A phenylalanine on a loop is the landmark of this site on a glyoxalase-related protein from Alphaproteobacteria. The site also offers two arginines, a histidine and several polar loop residues. The binder is a helical minibinder of 91 residues.

Target sequence: MQTNSALPSVAQLKAEARLLRKHSAAKGQPIPHSTALERIAHYYGFRDWNTLHARASNAPELQVGMRVEGRYLGQPFTGYVHGLAACGSNGHRRITLQFDTPVDVVQFDSFSSWRHRVSAVINADDRSPQKTSNGLPHLTVSPQA

Starting binder: QNREEDLEELADGVVNGTLSDKEMKKIVKKYFGGNPDDMVDYAKKFRKAIKKDPKLKKKIKKAALESFLYQADKGATPDMVAYEIVQKVKQ

Backbone model:
Amino acid sequence: MQTNSALPSVAQLKAEARLLRKHSAAKGQPIPHSTALERIAHYYGFRDWNTLHARASNAPELQVGMRVEGRYLGQPFTGYVHGLAACGSNGHRRITLQFDTPVDVVQFDSFSSWRHRVSAVINADDRSPQKTSNGLPHLTVSPQA
Amino acid sequence: QNREEDLEELADGVVNGTLSDKEMKKIVKKYFGGNPDDMVDYAKKFRKAIKKDPKLKKKIKKAALESFLYQADKGATPDMVAYEIVQKVKQ
């Protein structure tokens, strides 16, 4: 099933295929990488990998000025990309987000922490490398639907 | 001074106020991303909470050290670090 939400990135789709290969090999049923990619395409409702790859590759890249939505420390936000700069050599970028309304990003009995603008590092999947103890990324960002 | 010693000193600074703002920011800049002023602000907020409820001191110090060790050298911001401290204290 396809939705108006963005597909996972090409990098994430390839990682899913690698995980599928690893699991198949662990069950004594190794499959070629190309077969794993085709299965991933079928899972997402596409005829074949080339079609899924083309669709995922045409997802808009984040750009300064772009309207975005996501979650920051569990709180939903909408806003725009105020700044975006490459950092490191592995597709990481430092993103600066301007929120449409302030977000209370850390709440404790005796204090609140309101932010209208935050900066963080995001990976090629537009997610912070940092995760909560529950495994959720501290930041996710995507083009606003 | 090594990484663990720096992070223990930071945790003590958060709960006991044993670091000046400048000293705290120096350690924060070494191990974390984002705005070091925010860590100073969080430390002040945590100390206010401890003043209202002194039983929190031990829990916050433990949570702070754990958060620092988990998140150091990974580009974590003070918001991310403080968030994890709060989650651990609430457990």

At the outset, binder helices 3 and 4 meet the target's Phe108, helix 3 also covers its Phe111, and helix 5 reaches its His138. The binder's Asp38 and Asp79 both pair with the target's Arg115. Every structure and binding effect here comes from computation, and none from measurement. Each design makes substitutions in the incumbent, the best binder so far, and is compared with it. Substituted residues are always the binder's, and the partners they touch are the target's.

What verdict would you give Lys45Arg, Met80Thr and Val89Pro? Unfavourable; predicted binding goes down. Arg45 keeps the lysine's contacts, while Thr80 trades Gln130 for Leu73. Pro89 lets go of Phe108, and the binder's Glu84 loses its hydrogen bond to His138. Proline also suits helices poorly, which may add to the cost.

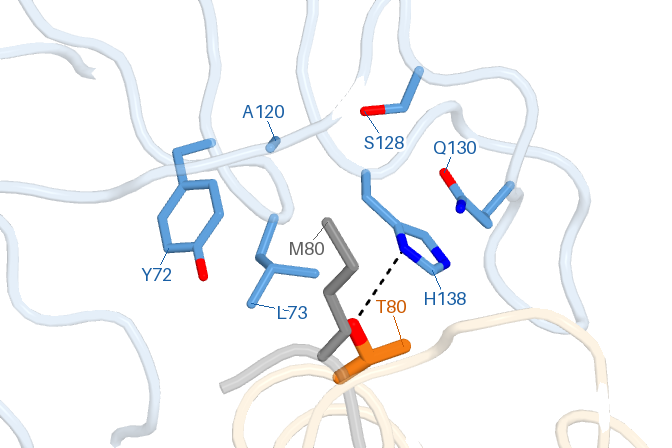
Met80Thr near Leu73, Gln130 and His138, with the old side chain gray, the new one orange and target residues blue. Throughout, dashed lines are the polar contacts of just the one model drawn; some don't hold up in repeat predictions, and the text doesn't count them.

Do Ala76Ser, Met80Ala, Ala82Val and Glu84Tyr reduce binding? Yes, they are predicted to reduce it. In helix 5, the short Ala80 no longer reaches Gln130, and Tyr84 rests on Ser133 in place of the glutamate's hydrogen bond to His138. Positions 76 and 82 change little, but the binder's Ala49 and Leu56 come away from Phe108, so both ends of the interface appear to loosen.

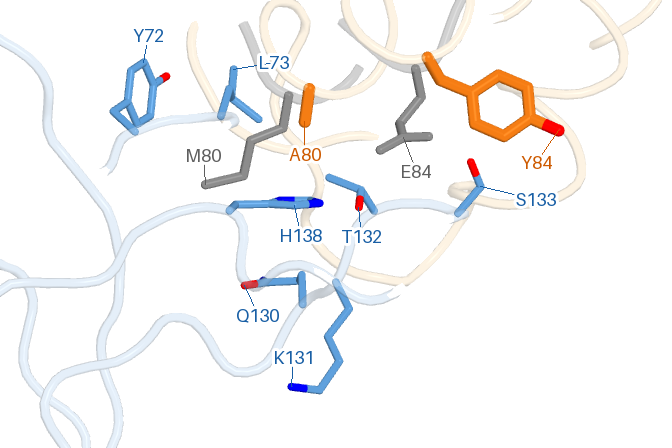
Met80Ala and Glu84Tyr beside the target's Gln130, Ser133 and His138.

Do Asp73Asn, Gly75Asp and Ala76Val render the binder less effective? No, more effective in the prediction, and this design becomes the incumbent. All three lie in the loop before helix 5. Asp75 now packs against Val121 and Val76 against Gln130, where glycine and alanine only grazed the target. The larger side chains plausibly fill a gap, outweighing the Gln130 contacts lost by the binder's Lys74 and Met80.

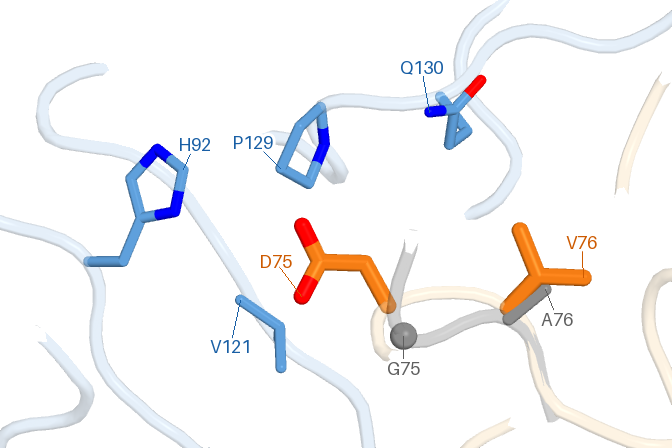
Gly75Asp and Ala76Val beside the target's Val121 and Gln130.

Do Glu9Asp and Gln71Tyr weaken or strengthen binding? They strengthen it in the model, and both are carried forward. Position 9 makes no lasting contact, so helix 4 is the likelier source. Where glutamine only brushed the surface, Tyr71 lies against His138 and hydrogen-bonds to it and to the Lys131 backbone, using both its ring and its polar character. The binder's Asp75 also gains a salt bridge to Arg94.

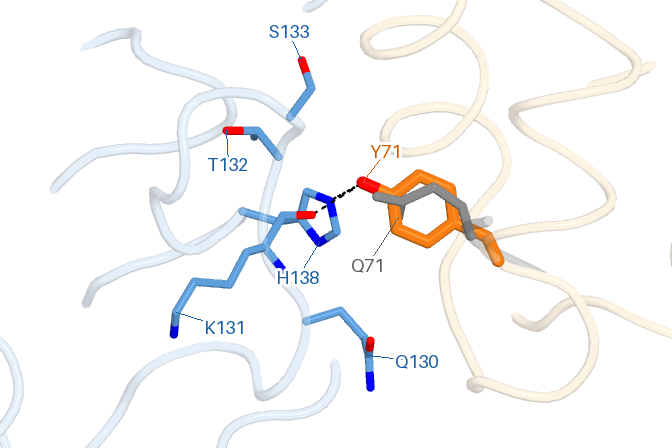
Gln71Tyr beside the target's Lys131 and His138.

How would you judge Tyr42Lys, Phe46Trp, Leu56Ile and Ile60Leu? Neutral; computed binding is about flat, and the incumbent stays. In helix 3, Lys42 gives up packing on Val106 and Ser113 and hydrogen-bonds to the Val105 backbone, but puts a positive charge near Arg115. Trp46 trades Phe111 for a hydrogen bond to Gln107, while Ile56 draws back from Phe108. Gains and losses may simply cancel.

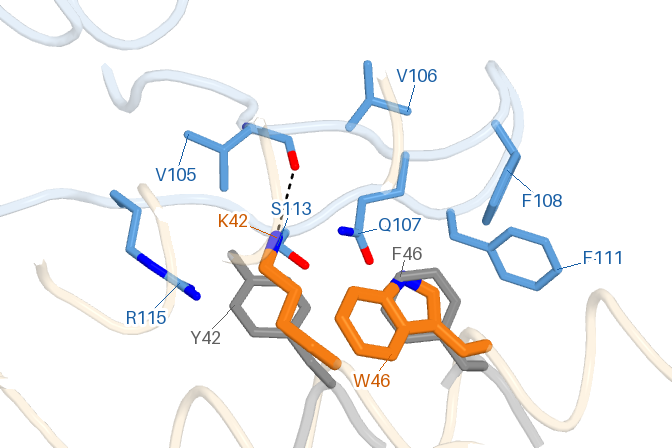
Tyr42Lys and Phe46Trp near the target's Val105, Gln107, Phe108 and Arg115.

Do Asp38Ala, Met80Ile, Val86Asp and Gln91Gly reduce binding? Yes, the prediction falls sharply. Ala38 cannot keep the salt bridge to Arg115, and Asp86 presses a carboxylate against the nonpolar Val106 and Phe108, where it probably sheds water without finding a partner. Either could be costly. Ile80 retains His138 and adds Leu73, evidently too little to compensate.

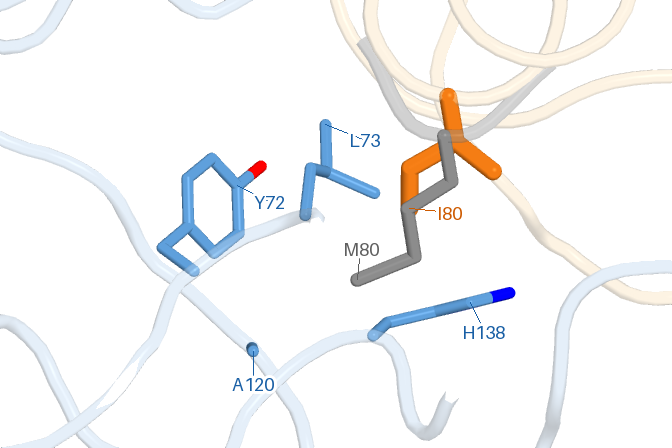
Met80Ile beside the target's Leu73 and His138.

Do Arg3Lys, Met39Phe, Val76Ala and Gln87Glu make the binder less effective? Yes, far less effective, according to the model. Ala76 only skims Gln130, on which valine packed, and Glu87 loses a faint touch on Ser133. Positions 3 and 39 stay clear of the target. These small contact changes hardly explain so large a drop.

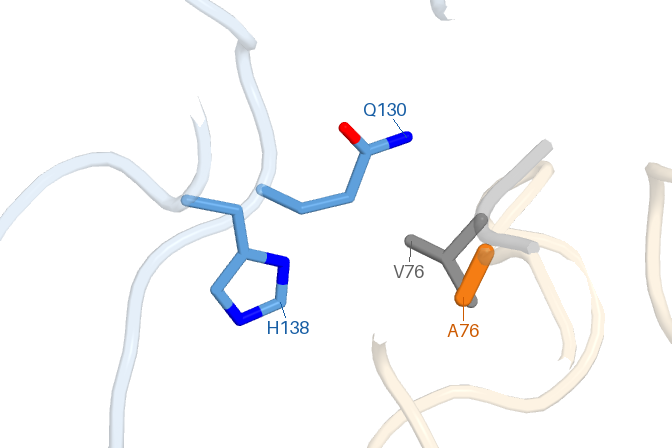
Val76Ala near the target's Gln130 and His138.

Do Lys45Phe, Lys74Asn, Asp79Met and Val86Leu weaken or strengthen binding? They weaken predicted binding greatly. Met79 fits among Tyr72, Leu73, Val105 and Arg115, but cannot supply the aspartate's hydrogen bond to Tyr72 or salt bridge to Arg115. Phe45 likewise forfeits hydrogen bonds to Ser112 and Ser113, and the binder's Phe46 leaves both target phenylalanines. Added nonpolar contact seems a poor exchange for these interactions.

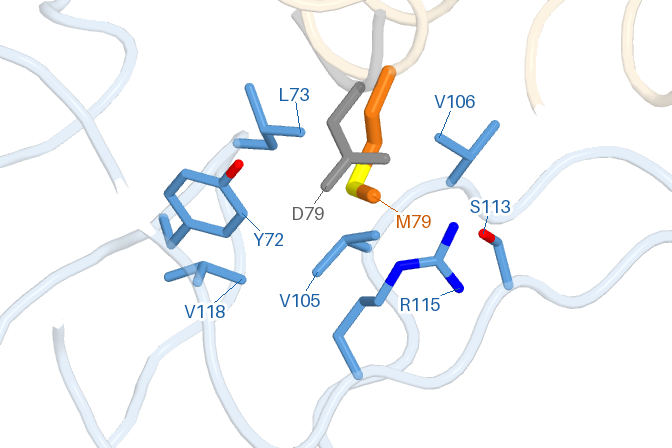
Asp79Met among the target's Tyr72, Leu73, Val105 and Arg115.

What is your verdict on Lys45Arg, Tyr71His, Asp75Ser and Tyr83Leu? Strongly unfavourable; modelled binding goes far down. The shorter His71 loses the tyrosine's hydrogen bonds to Lys131 and His138, and uncharged Ser75 drops the salt bridge to Arg94. Leu83 keeps Leu73 but not Thr132, and Arg45 misses the bond to Ser113. With so many losses together, no single one can be blamed.

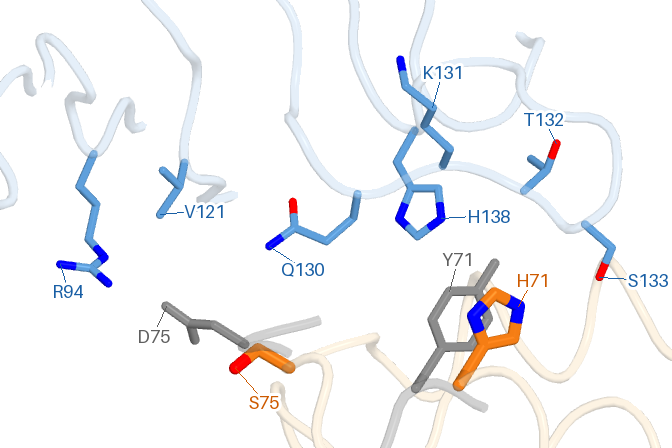
Tyr71His and Asp75Ser near the target's Arg94, Lys131 and His138.

Do Thr18Ser, Asn73Gly, Val76Ala and Gln87Glu lower binding? Yes, by a wide margin in the calculation. Binder positions 18 and 73 have no stable contacts, while Ala76 again retreats from Gln130 and Glu87 from Ser133. Val76Ala and Gln87Glu have now shared two steep falls, which casts suspicion on the pair without separating them.

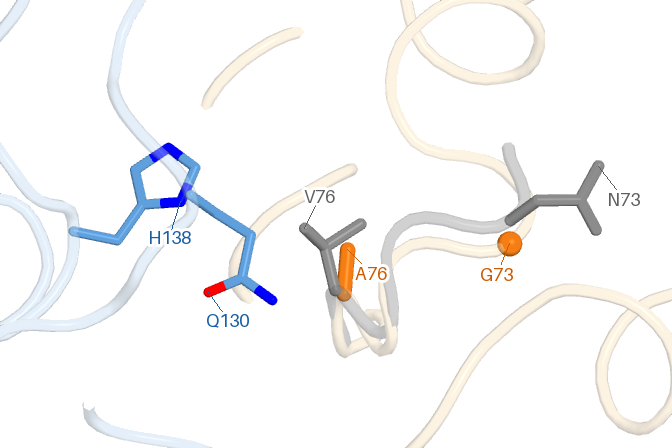
Val76Ala and Asn73Gly near the target's Gln130 and His138.

Do Glu4Lys, Ile60Leu, Ser67Ala and Val86Met render the binder less effective? No, it is predicted to be more effective, and all four pass into the new incumbent. Only Met86 touches the target, packing on Phe108 as valine did. Nearby in helix 5, Tyr83 gains a hydrogen bond to Asn134 and Glu84 one to His138, although the binder's Tyr71 loses its own bond to that histidine. The helix may sit better, but which substitution is responsible is unclear.

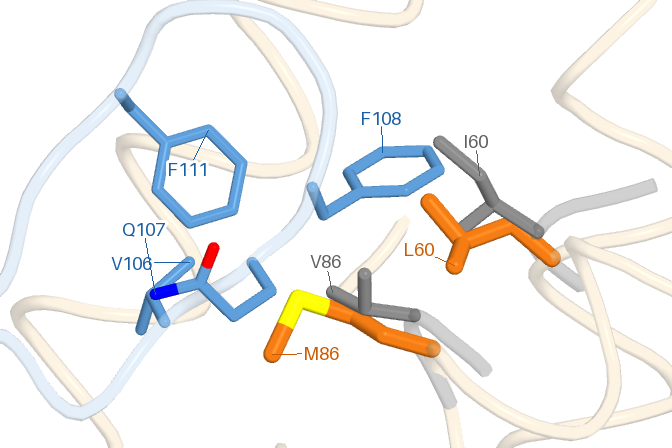
Val86Met and Ile60Leu near the target's Val106, Phe108 and Phe111.

Do Met80Thr and Lys90Leu weaken or strengthen binding? They weaken it considerably in the prediction. Thr80 still touches His138, and Leu90 gains packing on Phe108. However, the binder's Tyr71 and Tyr83 both slip off His138, and its Asp75 leaves Val121. Methionine may help organise this cluster around the histidine, though Lys90Leu could equally be responsible.

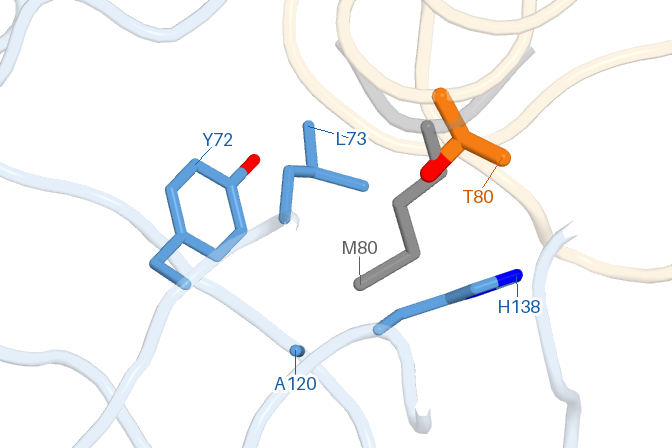
Met80Thr near the target's Leu73 and His138.

What verdict would you give Lys52Arg and Glu84Gln? Unfavourable; expected binding goes down. Arg52, in helix 3, gains a salt bridge to Asp109 and a hydrogen bond to Ser110. Gln84 keeps the bonds to Ser133 but loses His138 and Thr132, while the binder's Tyr83 parts from Asn134 and His138. The carboxylate at 84 may matter more than a new salt bridge at the rim.

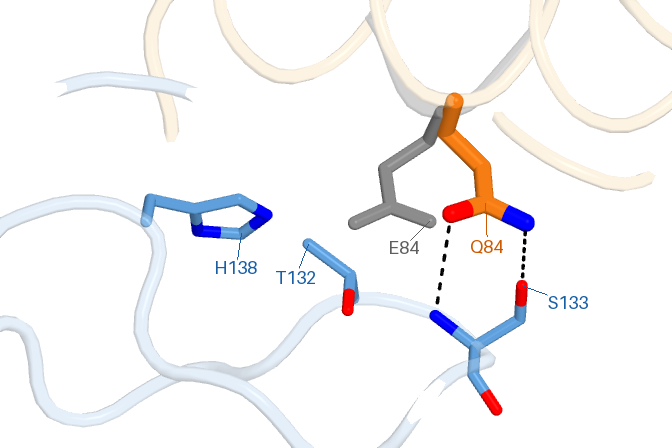
Glu84Gln beside the target's Thr132, Ser133 and His138.

Do Tyr42Trp, Leu56Gly, Thr77Ala and Gln87Asn reduce binding? Yes, computed binding is reduced. Trp42 packs on Val106 and Ser113 just as tyrosine did, and positions 77 and 87 remain marginal. Gly56 removes a side chain from Phe108 and may destabilise helix 4. The binder's Tyr71, Tyr83 and Glu84 also each lose an interaction with His138.

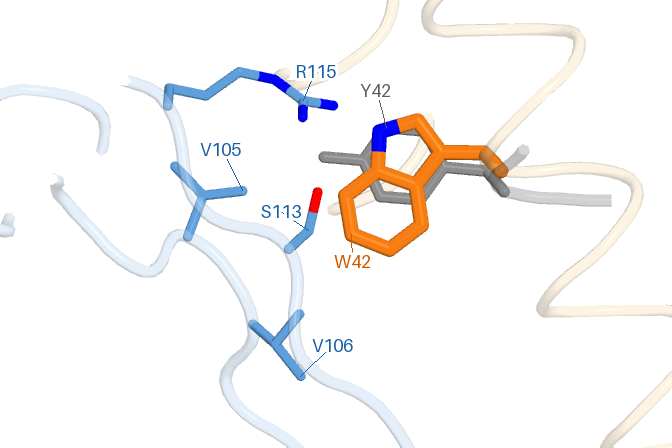
Tyr42Trp near the target's Val106, Ser113 and Arg115.

Do Asp75Glu, Tyr83Met and Lys90Leu leave the binder less effective? Yes, much less effective in the model. Glu75 preserves the salt bridge to Arg94 but leaves Val121. Met83 keeps Leu73 and picks up Thr132 and Gln107, yet loses His138 and the hydrogen bond to Asn134. Leu90 reaches Phe108, while the binder's Leu56 and Tyr42 lose their packing, suggesting that the binder shifts on the site.

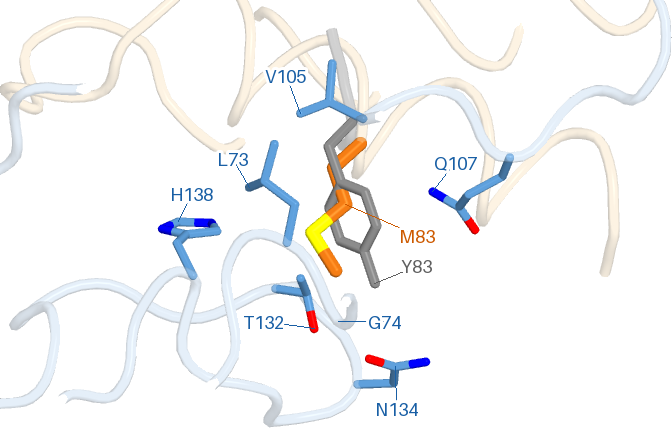
Tyr83Met near the target's Leu73, Gln107, Asn134 and His138.

Do Leu56Val, Asp79Ile and Val89Ile weaken or strengthen binding? They are predicted to weaken it severely. Ile79 packs on Val105 and Arg115 but, like methionine before it, offers no polar partner to Arg115 or Tyr72. Val56 falls short of Phe108 as Ile89 reaches it, and the binder's Asp75 loses its salt bridge to Arg94. Both nonpolar replacements at 79 accompany large drops, which suggests the charge matters.

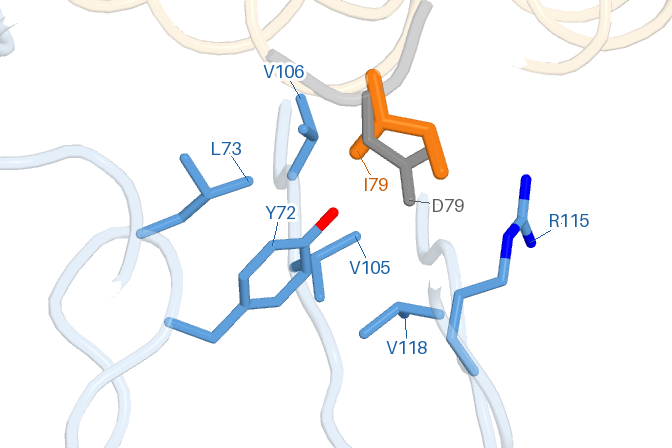
Asp79Ile beside the target's Tyr72, Val105 and Arg115.

How would you rate Asp75Glu, Tyr83Val and Met86Arg? Very unfavourable; predicted binding drops steeply. This time Glu75 loses both Arg94 and Val121. Val83 packs on Leu73 and Val106 but is too short for His138 or Asn134, and the binder's Glu84 also leaves His138. Arg86 stays on Phe108 and hydrogen-bonds to the Gln107 backbone, which does not appear to make up the difference.

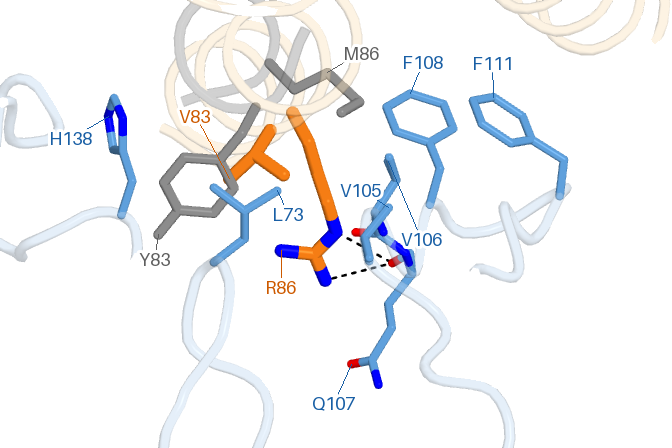
Tyr83Val and Met86Arg near the target's Leu73, Gln107, Phe108 and His138.

Do Tyr83Phe, Glu84Ala and Lys90Arg reduce binding? Yes, the model has it reduced. Lacking the hydroxyl, Phe83 cannot hydrogen-bond to Asn134, and it moves from His138 to Thr132. Ala84 abandons all the glutamate's contacts with Thr132, Ser133 and His138, and Arg90 only grazes Phe108. The binder's Gln87 takes up a bond to Ser133, perhaps softening the loss.

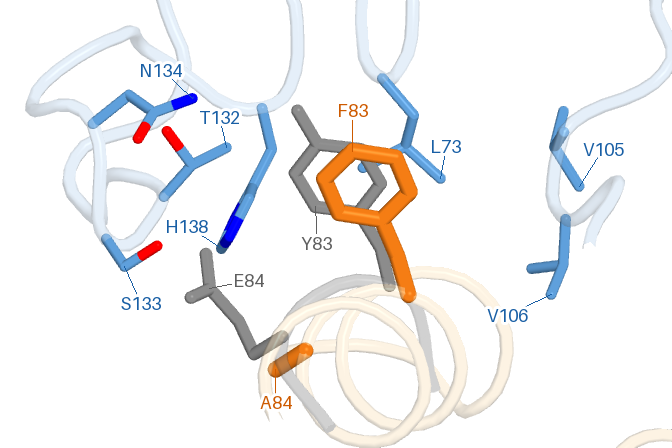
Tyr83Phe and Glu84Ala near the target's Ser133, Asn134 and His138.

The best design overall is the incumbent carrying Glu4Lys, Glu9Asp, Ile60Leu, Ser67Ala, Gln71Tyr, Asp73Asn, Gly75Asp, Ala76Val and Val86Met. Its predicted binding is far better than that of the starting binder, and its interface is modelled with confidence.

Final binder: QNRKEDLEDLADGVVNGTLSDKEMKKIVKKYFGGNPDDMVDYAKKFRKAIKKDPKLKKKLKKAALEAFLYYANKDVTPDMVAYEIMQKVKQ

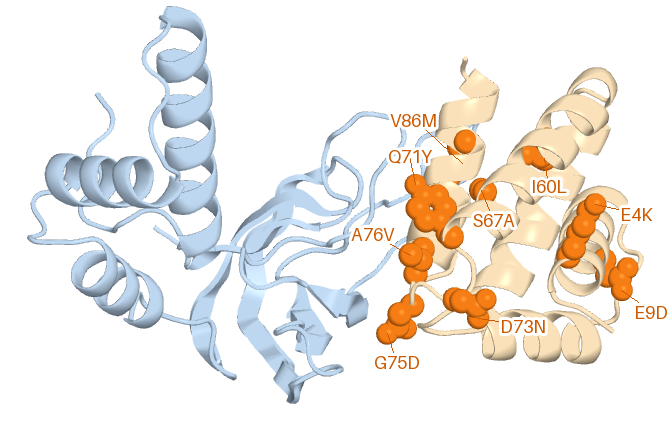
The final complex, with the target pale blue, the binder pale orange and side chains that differ from the start as orange spheres.

What does this target want from a binder? The predictions favour acidic side chains facing its arginines: Asp38 and Asp79 for Arg115, and Asp75 for Arg94. They favour nonpolar cover for its phenylalanines, with Ala49, Leu56 and Met86 on Phe108, and Phe46 and the chain of Lys45 on Phe111. Lys45 also hydrogen-bonds to the target's Ser112 and Ser113, while Tyr42 covers its Val106. Around the target's His138, they favour Met80 for packing, and Tyr71, Tyr83 and Glu84, which both pack and hydrogen-bond to the loop from Lys131 to Asn134. Val76 supplies bulk against the target's Gln130.

The predictions argue against nonpolar residues at binder positions 38 and 79, charges at 86, leucine at 90, smaller side chains at 56, 76 and 80, and replacing Tyr71, Asp75, Tyr83 or Glu84. Since substitutions always come in groups, each preference is an inference, best supported where several designs agree, as at positions 75, 79, 80, 83 and 84.